# Shaping a minibinder for a phage tail assembly chaperone

Our starting design was a 77-residue helical minibinder, set against a phage tail assembly chaperone from Pseudomonas.

The target, possibly one domain of the full protein: MAIFTSKSSKTFFDSAIHNAIPEDALEITREQHAELFAGKSAGKVICWGADGMPYLAYPPKPTKAELEEQARVWRDGQLLVTDPLVARHRDEQEADGETTLTSEQYSQLQQYRKWLREWPQVESFPSDGQRPVAPSWLAELVE

The starting binder: SRRRRRRLEREFKRLYEKFKRAKDEEEAYRLIKRFVRRIPRGELIDFLEDFQAEYPDYDEELRKFLKMLYKVLEELQ

Folding the sequences together gives this model.
Amino acid sequence: MAIFTSKSSKTFFDSAIHNAIPEDALEITREQHAELFAGKSAGKVICWGADGMPYLAYPPKPTKAELEEQARVWRDGQLLVTDPLVARHRDEQEADGETTLTSEQYSQLQQYRKWLREWPQVESFPSDGQRPVAPSWLAELVE
Amino acid sequence: SRRRRRRLEREFKRLYEKFKRAKDEEEAYRLIKRFVRRIPRGELIDFLEDFQAEYPDYDEELRKFLKMLYKVLEELQ
Repeated sequence: MAIFTSKSSKTFFDSAIHNAIPEDALEITREQHAELFAGKSAGKVICWGADGMPYLAYPPKPTKAELEEQARVWRDGQLLVTDPLVARHRDEQEADGETTLTSEQYSQLQQYRKWLREWPQVESFPSDGQRPVAPSWLAELVE
Repeated sequence: SRRRRRRLEREFKRLYEKFKRAKDEEEAYRLIKRFVRRIPRGELIDFLEDFQAEYPDYDEELRKFLKMLYKVLEELQ
């Protein structure tokens, strides 16, 4: 039972379970394999050198496009989890009864949601300096 | 994503349980082929490599499962 690495495929092979192993494959020890994947689990990435042997490196910095996507996913999630609070407040007002949110809290929520909607249009997006900040009480009402 | 990864892990474990209960190799092969076809090749390989690194001392039954899984992956590329 032997473990191999392949620069061409950027993957690993085990002779006991893989049926085909690339011609450029090089054998590595179980200890080398374990060290590589421990590093990967800790947040590093596995790279292959000119000699075909793998090594650990720090992950590359995200591109602007990747940061924008991450920011949009977060922003959409915030809108999604706050949608029910808006709907609930409106229903409670129509029932002419006590509301779960105060008028001030509802105003703050609507300002937060407006900021979320507009944030991707800001020149510095997705910089943390312009990231919307949730009202402090919001965490208690969403998971 | 973490949510997508957790779903893949659950489906993978469910597949392995079905594999263990399969009546013959033909049924096992069909189960595995259906699973592999639903998942992007790169995503599945990344998952399998992480799984194998986490569980390096797998028994004979798991070895048979992984061997058939990789056979299907190789056939479908």

The binder's helix 3 lay against target T11, F12, F37 and K40. The following loop reached target R30 and D14, while helix 4 covered the target loop from I17 to A20. Every structure and outcome here came from modelling, with no experimental test.

## 1. Position 49, helix 3

We began with E to L at position 49, which came out far behind the start in the prediction. The glutamate had rested against target T11 and F37 and hydrogen-bonded to the backbone of target F12. Leucine cannot make that bond, which may be why no reliable pose emerged.

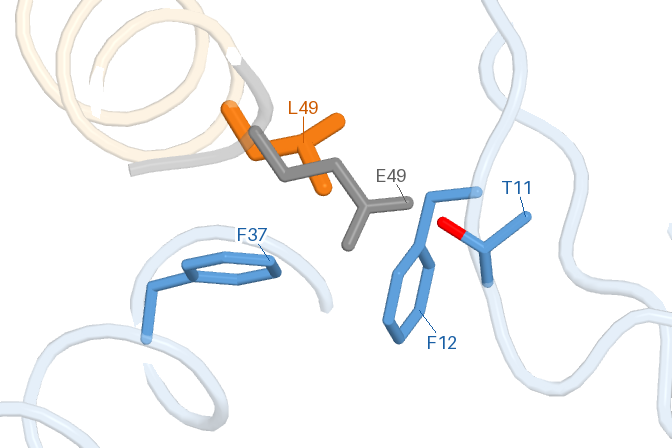
E to L at position 49 near target T11, F12 and F37, with the old side chain gray, the new one orange and target residues blue. Only one of the repeated predictions is pictured each time, with dashes for its possible hydrogen bonds; the text goes by what most predictions agree on, which may be fewer bonds.

## 2. Position 70, helix 4

With Y to N at position 70, the prediction put the design far behind. Tyrosine had lain against target I17 and H18. Asparagine still touched H18 and hydrogen-bonded to the I17 backbone, but apparently could not substitute for the broad ring. Binder E49 also lost its bond to target F12.

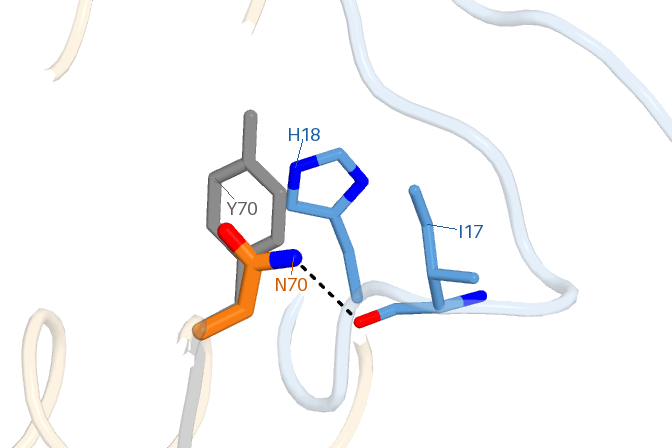
Y to N at position 70, beside target I17 and H18.

## 3. Position 50, helix 3

D to Y at position 50 landed far behind in the prediction. The replacement removed the charge behind a salt bridge to target K40, and the model found no convincing placement for the binder.

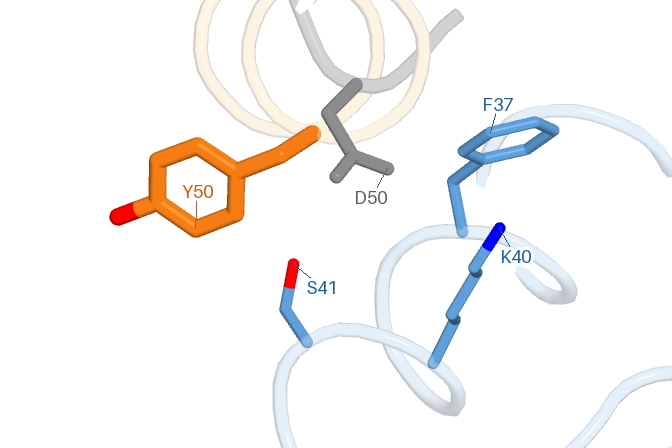
D to Y at position 50, with target F37, K40 and S41.

## 4. Position 53, helix 3

Next came A to H at position 53, predicted to be far behind. Alanine had sat against target F37. Histidine gave no dependable pose, perhaps because its ring needed more room than the spot offered.

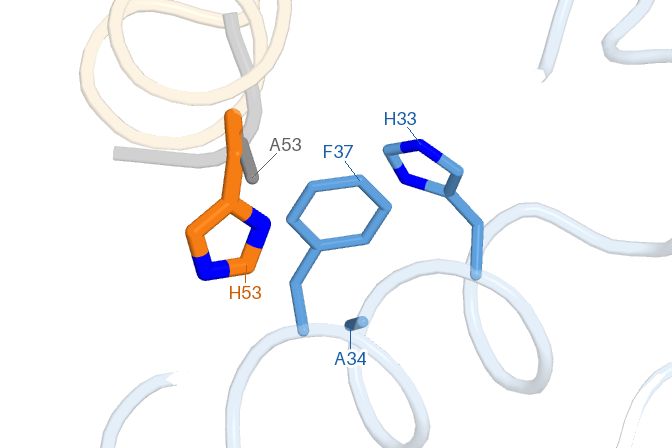
A to H at position 53, near target H33, A34 and F37.

## 5. Position 49, helix 3

E to Q at position 49 came out ahead in the prediction and became the current lead. Glutamine kept the bond to the target's F12 backbone and the contact with F37, and leaned on F12 instead of T11. A neutral amide, able to donate and accept hydrogen bonds, probably suited these aromatic surroundings better than a charge.

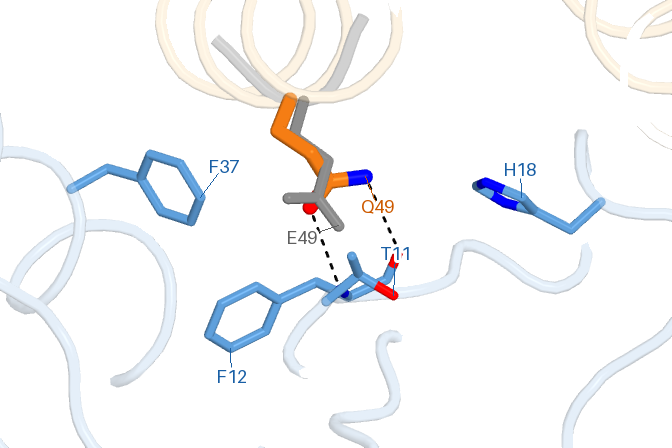
E to Q at position 49, among target T11, F12, H18 and F37.

## 6. Position 50, helix 3

Now on the Q49 background, D to Y at position 50 came out behind the current lead in the prediction. This time tyrosine settled against target F37, K40 and S41. Binder Q49 also gained a hydrogen bond to target H33, and binder Y58 touched target M1. These additions seemingly did not repay the lost K40 salt bridge.

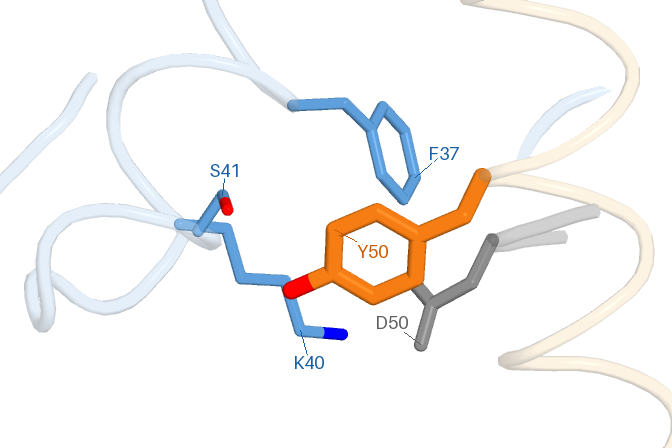
D to Y at position 50, beside target F37, K40 and S41.

## 7. Position 50, helix 3

The prediction placed D to H at position 50 behind the current lead. Histidine touched target F37 and K40 and hydrogen-bonded to S41. Like tyrosine, it lacked a negative charge, suggesting that the lysine was best met by an acid.

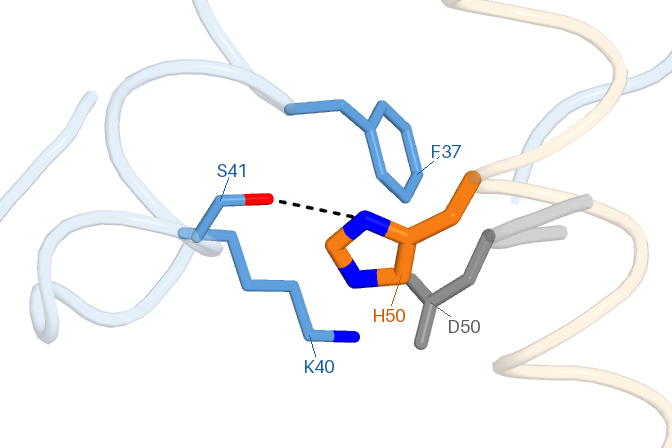
D to H at position 50, with target F37, K40 and S41.

## 8. Position 49, helix 3

For Q to W at position 49, the predicted result was far behind. Glutamine's hold on target F12 and F37 gave way to an uncertain pose. The rigid indole was probably too bulky to reproduce the backbone bond.

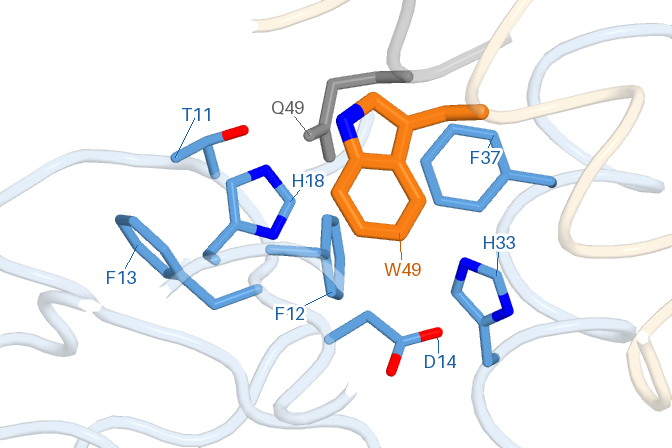
Q to W at position 49, with target residues including F12, H18, H33 and F37.

## 9. Position 58, connecting loop

Y to R at position 58 moved ahead in the prediction, so the current lead now carried Q49 and R58. Tyrosine had hydrogen-bonded to target D14 and touched I17. Arginine gave up the I17 contact but formed a salt bridge with D14, and that charge pairing plausibly outweighed the loss.

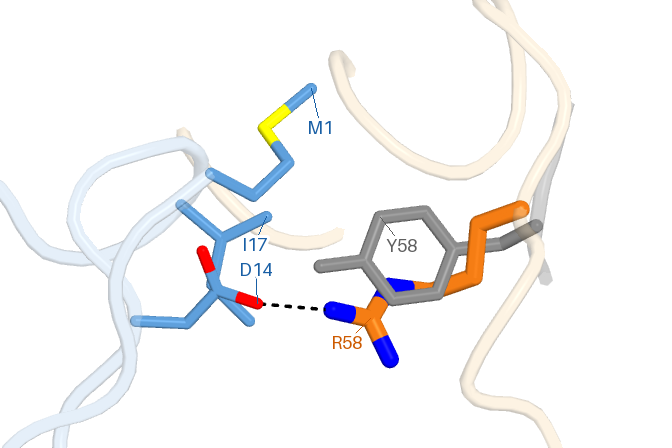
Y to R at position 58, near target M1, D14 and I17.

## 10. Position 74, helix 4

After E to K at position 74, the design trailed the current lead in the prediction. Glutamate had rested on target N19 and hydrogen-bonded to the backbone of N19 and A20. Lysine only grazed A20, presumably because it cannot accept bonds from backbone NH groups. A new hydrogen bond from binder Q49 to target T11 did not make up the difference.

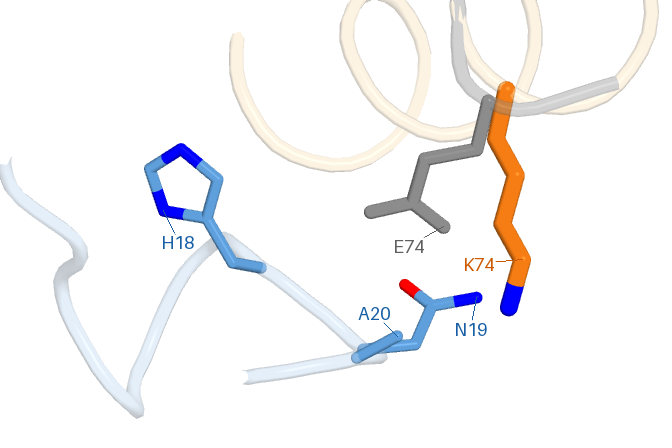
E to K at position 74, beside target H18, N19 and A20.

## 11. Position 70, helix 4

Y to L at position 70 finished far behind in the prediction. The ring against target I17 and H18 was gone, and no trustworthy pose remained. Alongside the asparagine result, this suggested a need for a broad aromatic surface that a smaller side chain, polar or greasy, could not supply.

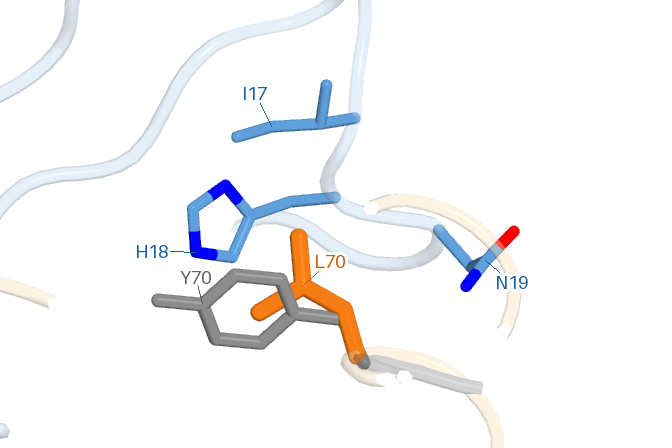
Y to L at position 70, with the variant laid onto the earlier design's pose near target I17, H18 and N19.

## 12. Position 74, helix 4

The design with E to L at position 74 was predicted to fall far behind. The binder adopted a different pose, with leucine against target Q78, L138, A139 and V142. Losing the hydrogen bonds to target N19 and A20 may have loosened the original arrangement.

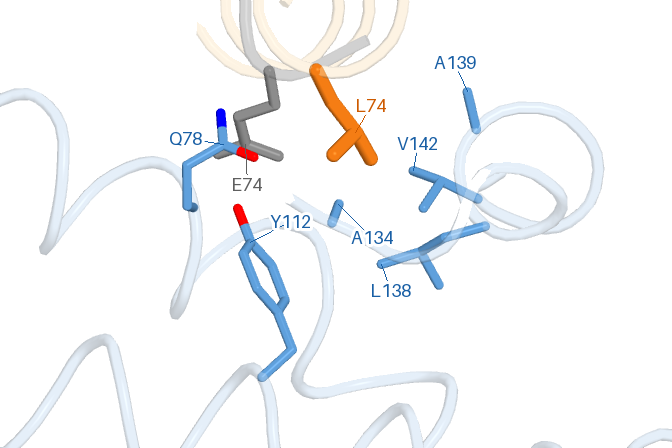
E to L at position 74, with the old binder laid onto the new pose near target Q78, L138, A139 and V142.

## 13. Position 56, connecting loop

P to D at position 56 came out behind in the prediction. Proline's backbone had hydrogen-bonded to target R30, whereas aspartate made no lasting target contact. Binder R58 also lost its bridge to target D14, so proline's rigidity may have held the loop in shape.

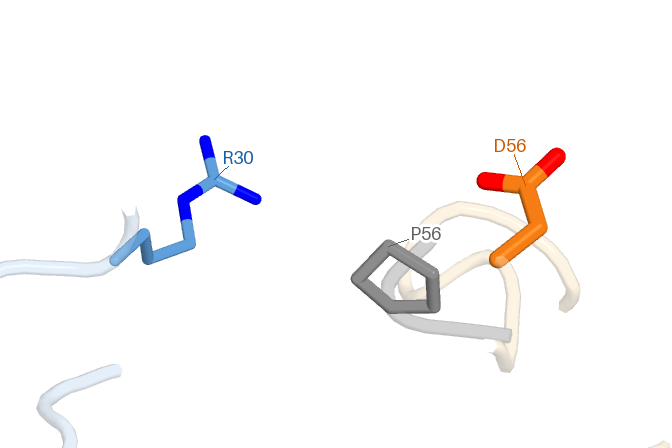
P to D at position 56, with target R30.

## 14. Position 49, helix 3

Q to A at position 49 left the design far behind in the prediction. Alanine still touched target F37, but both the contact with F12 and the bond to its backbone vanished. As with leucine and tryptophan, lacking a flexible, polar-tipped side chain appeared costly.

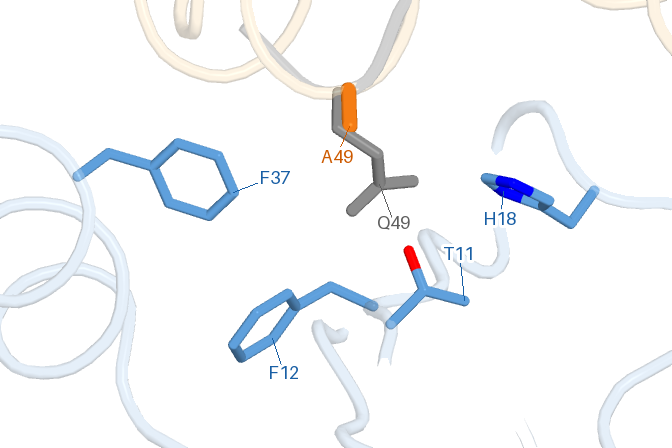
Q to A at position 49, among target T11, F12, H18 and F37.

## 15. Position 57, connecting loop

The prediction set D to Y at position 57 far behind the current lead. Aspartate had formed a salt bridge with target R30. In a shifted pose, tyrosine touched target M1, D14 and I17 and hydrogen-bonded to D14, while binder R58 lost its bridge there. Giving up the loop's charge pairs probably cost more than the ring gained.

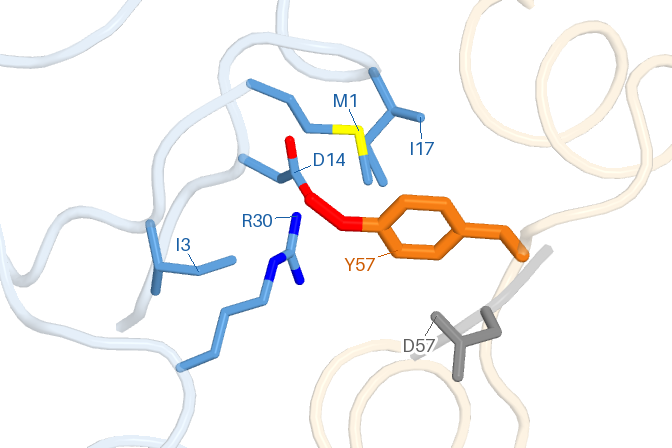
D to Y at position 57, with the old binder laid onto the new pose near target M1, D14, I17 and R30.

## 16. Position 49, helix 3

Q to E at position 49, restoring the original residue, came out behind in the prediction. Glutamate kept the target F12 backbone bond and F37 contact, but leaned on T11 instead of F12. Binder Q52 lost touch with target I17, and binder E74 no longer rested on target N19. The preference for the amide thus held with R58 present.

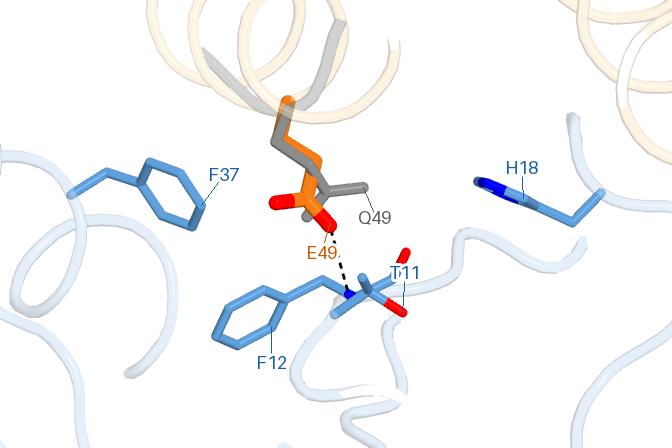
Q to E at position 49, with target T11, F12, H18 and F37.

## 17. Position 63, helix 4

R to E at position 63 came out about level in the prediction, and the current lead stayed unchanged. Arginine had touched target A16, while glutamate touched I17. Neither formed a salt bridge, which may explain why reversing the charge mattered little.

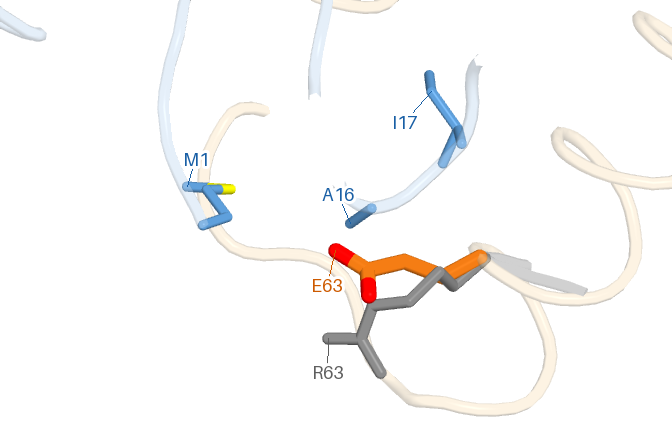
R to E at position 63, near target M1, A16 and I17.

## What this target wants

The best design was design 9, carrying E to Q at position 49 and Y to R at position 58. It came out far ahead of the start in the prediction, with a confidently modelled interface.

Its sequence: SRRRRRRLEREFKRLYEKFKRAKDEEEAYRLIKRFVRRIPRGELIDFLQDFQAEYPDRDEELRKFLKMLYKVLEELQ

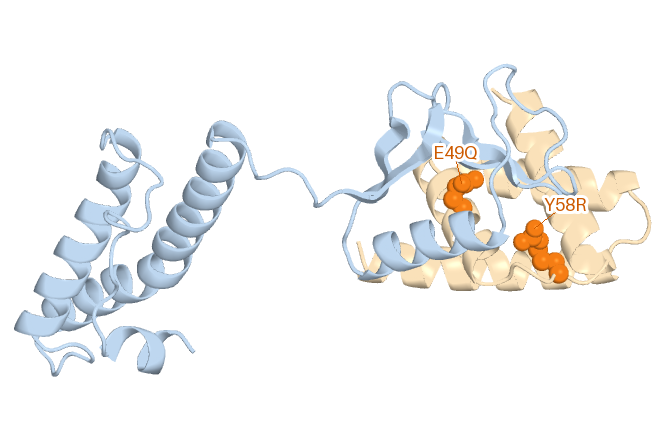
The whole final complex, with the target pale blue, the binder pale orange and the side chains that differ from the start as orange spheres.

On binder helix 3, the predictions favored a neutral amide at 49 for the target's F12 backbone, a small residue at 53 against F37, and an acid at 50 for K40, which binder D46 also engaged. In the loop, they favored proline at 56, aspartate at 57 for target R30, and arginine at 58 for target D14. On helix 4, they favored tyrosine at 70 against target I17 and H18, and glutamate at 74 for the N19 and A20 backbone. Position 63 tolerated either charge.

They argued against crowding position 53, shrinking the ring at 70, and trading salt bridges or backbone hydrogen bonds for extra bulk or hydrophobic contact.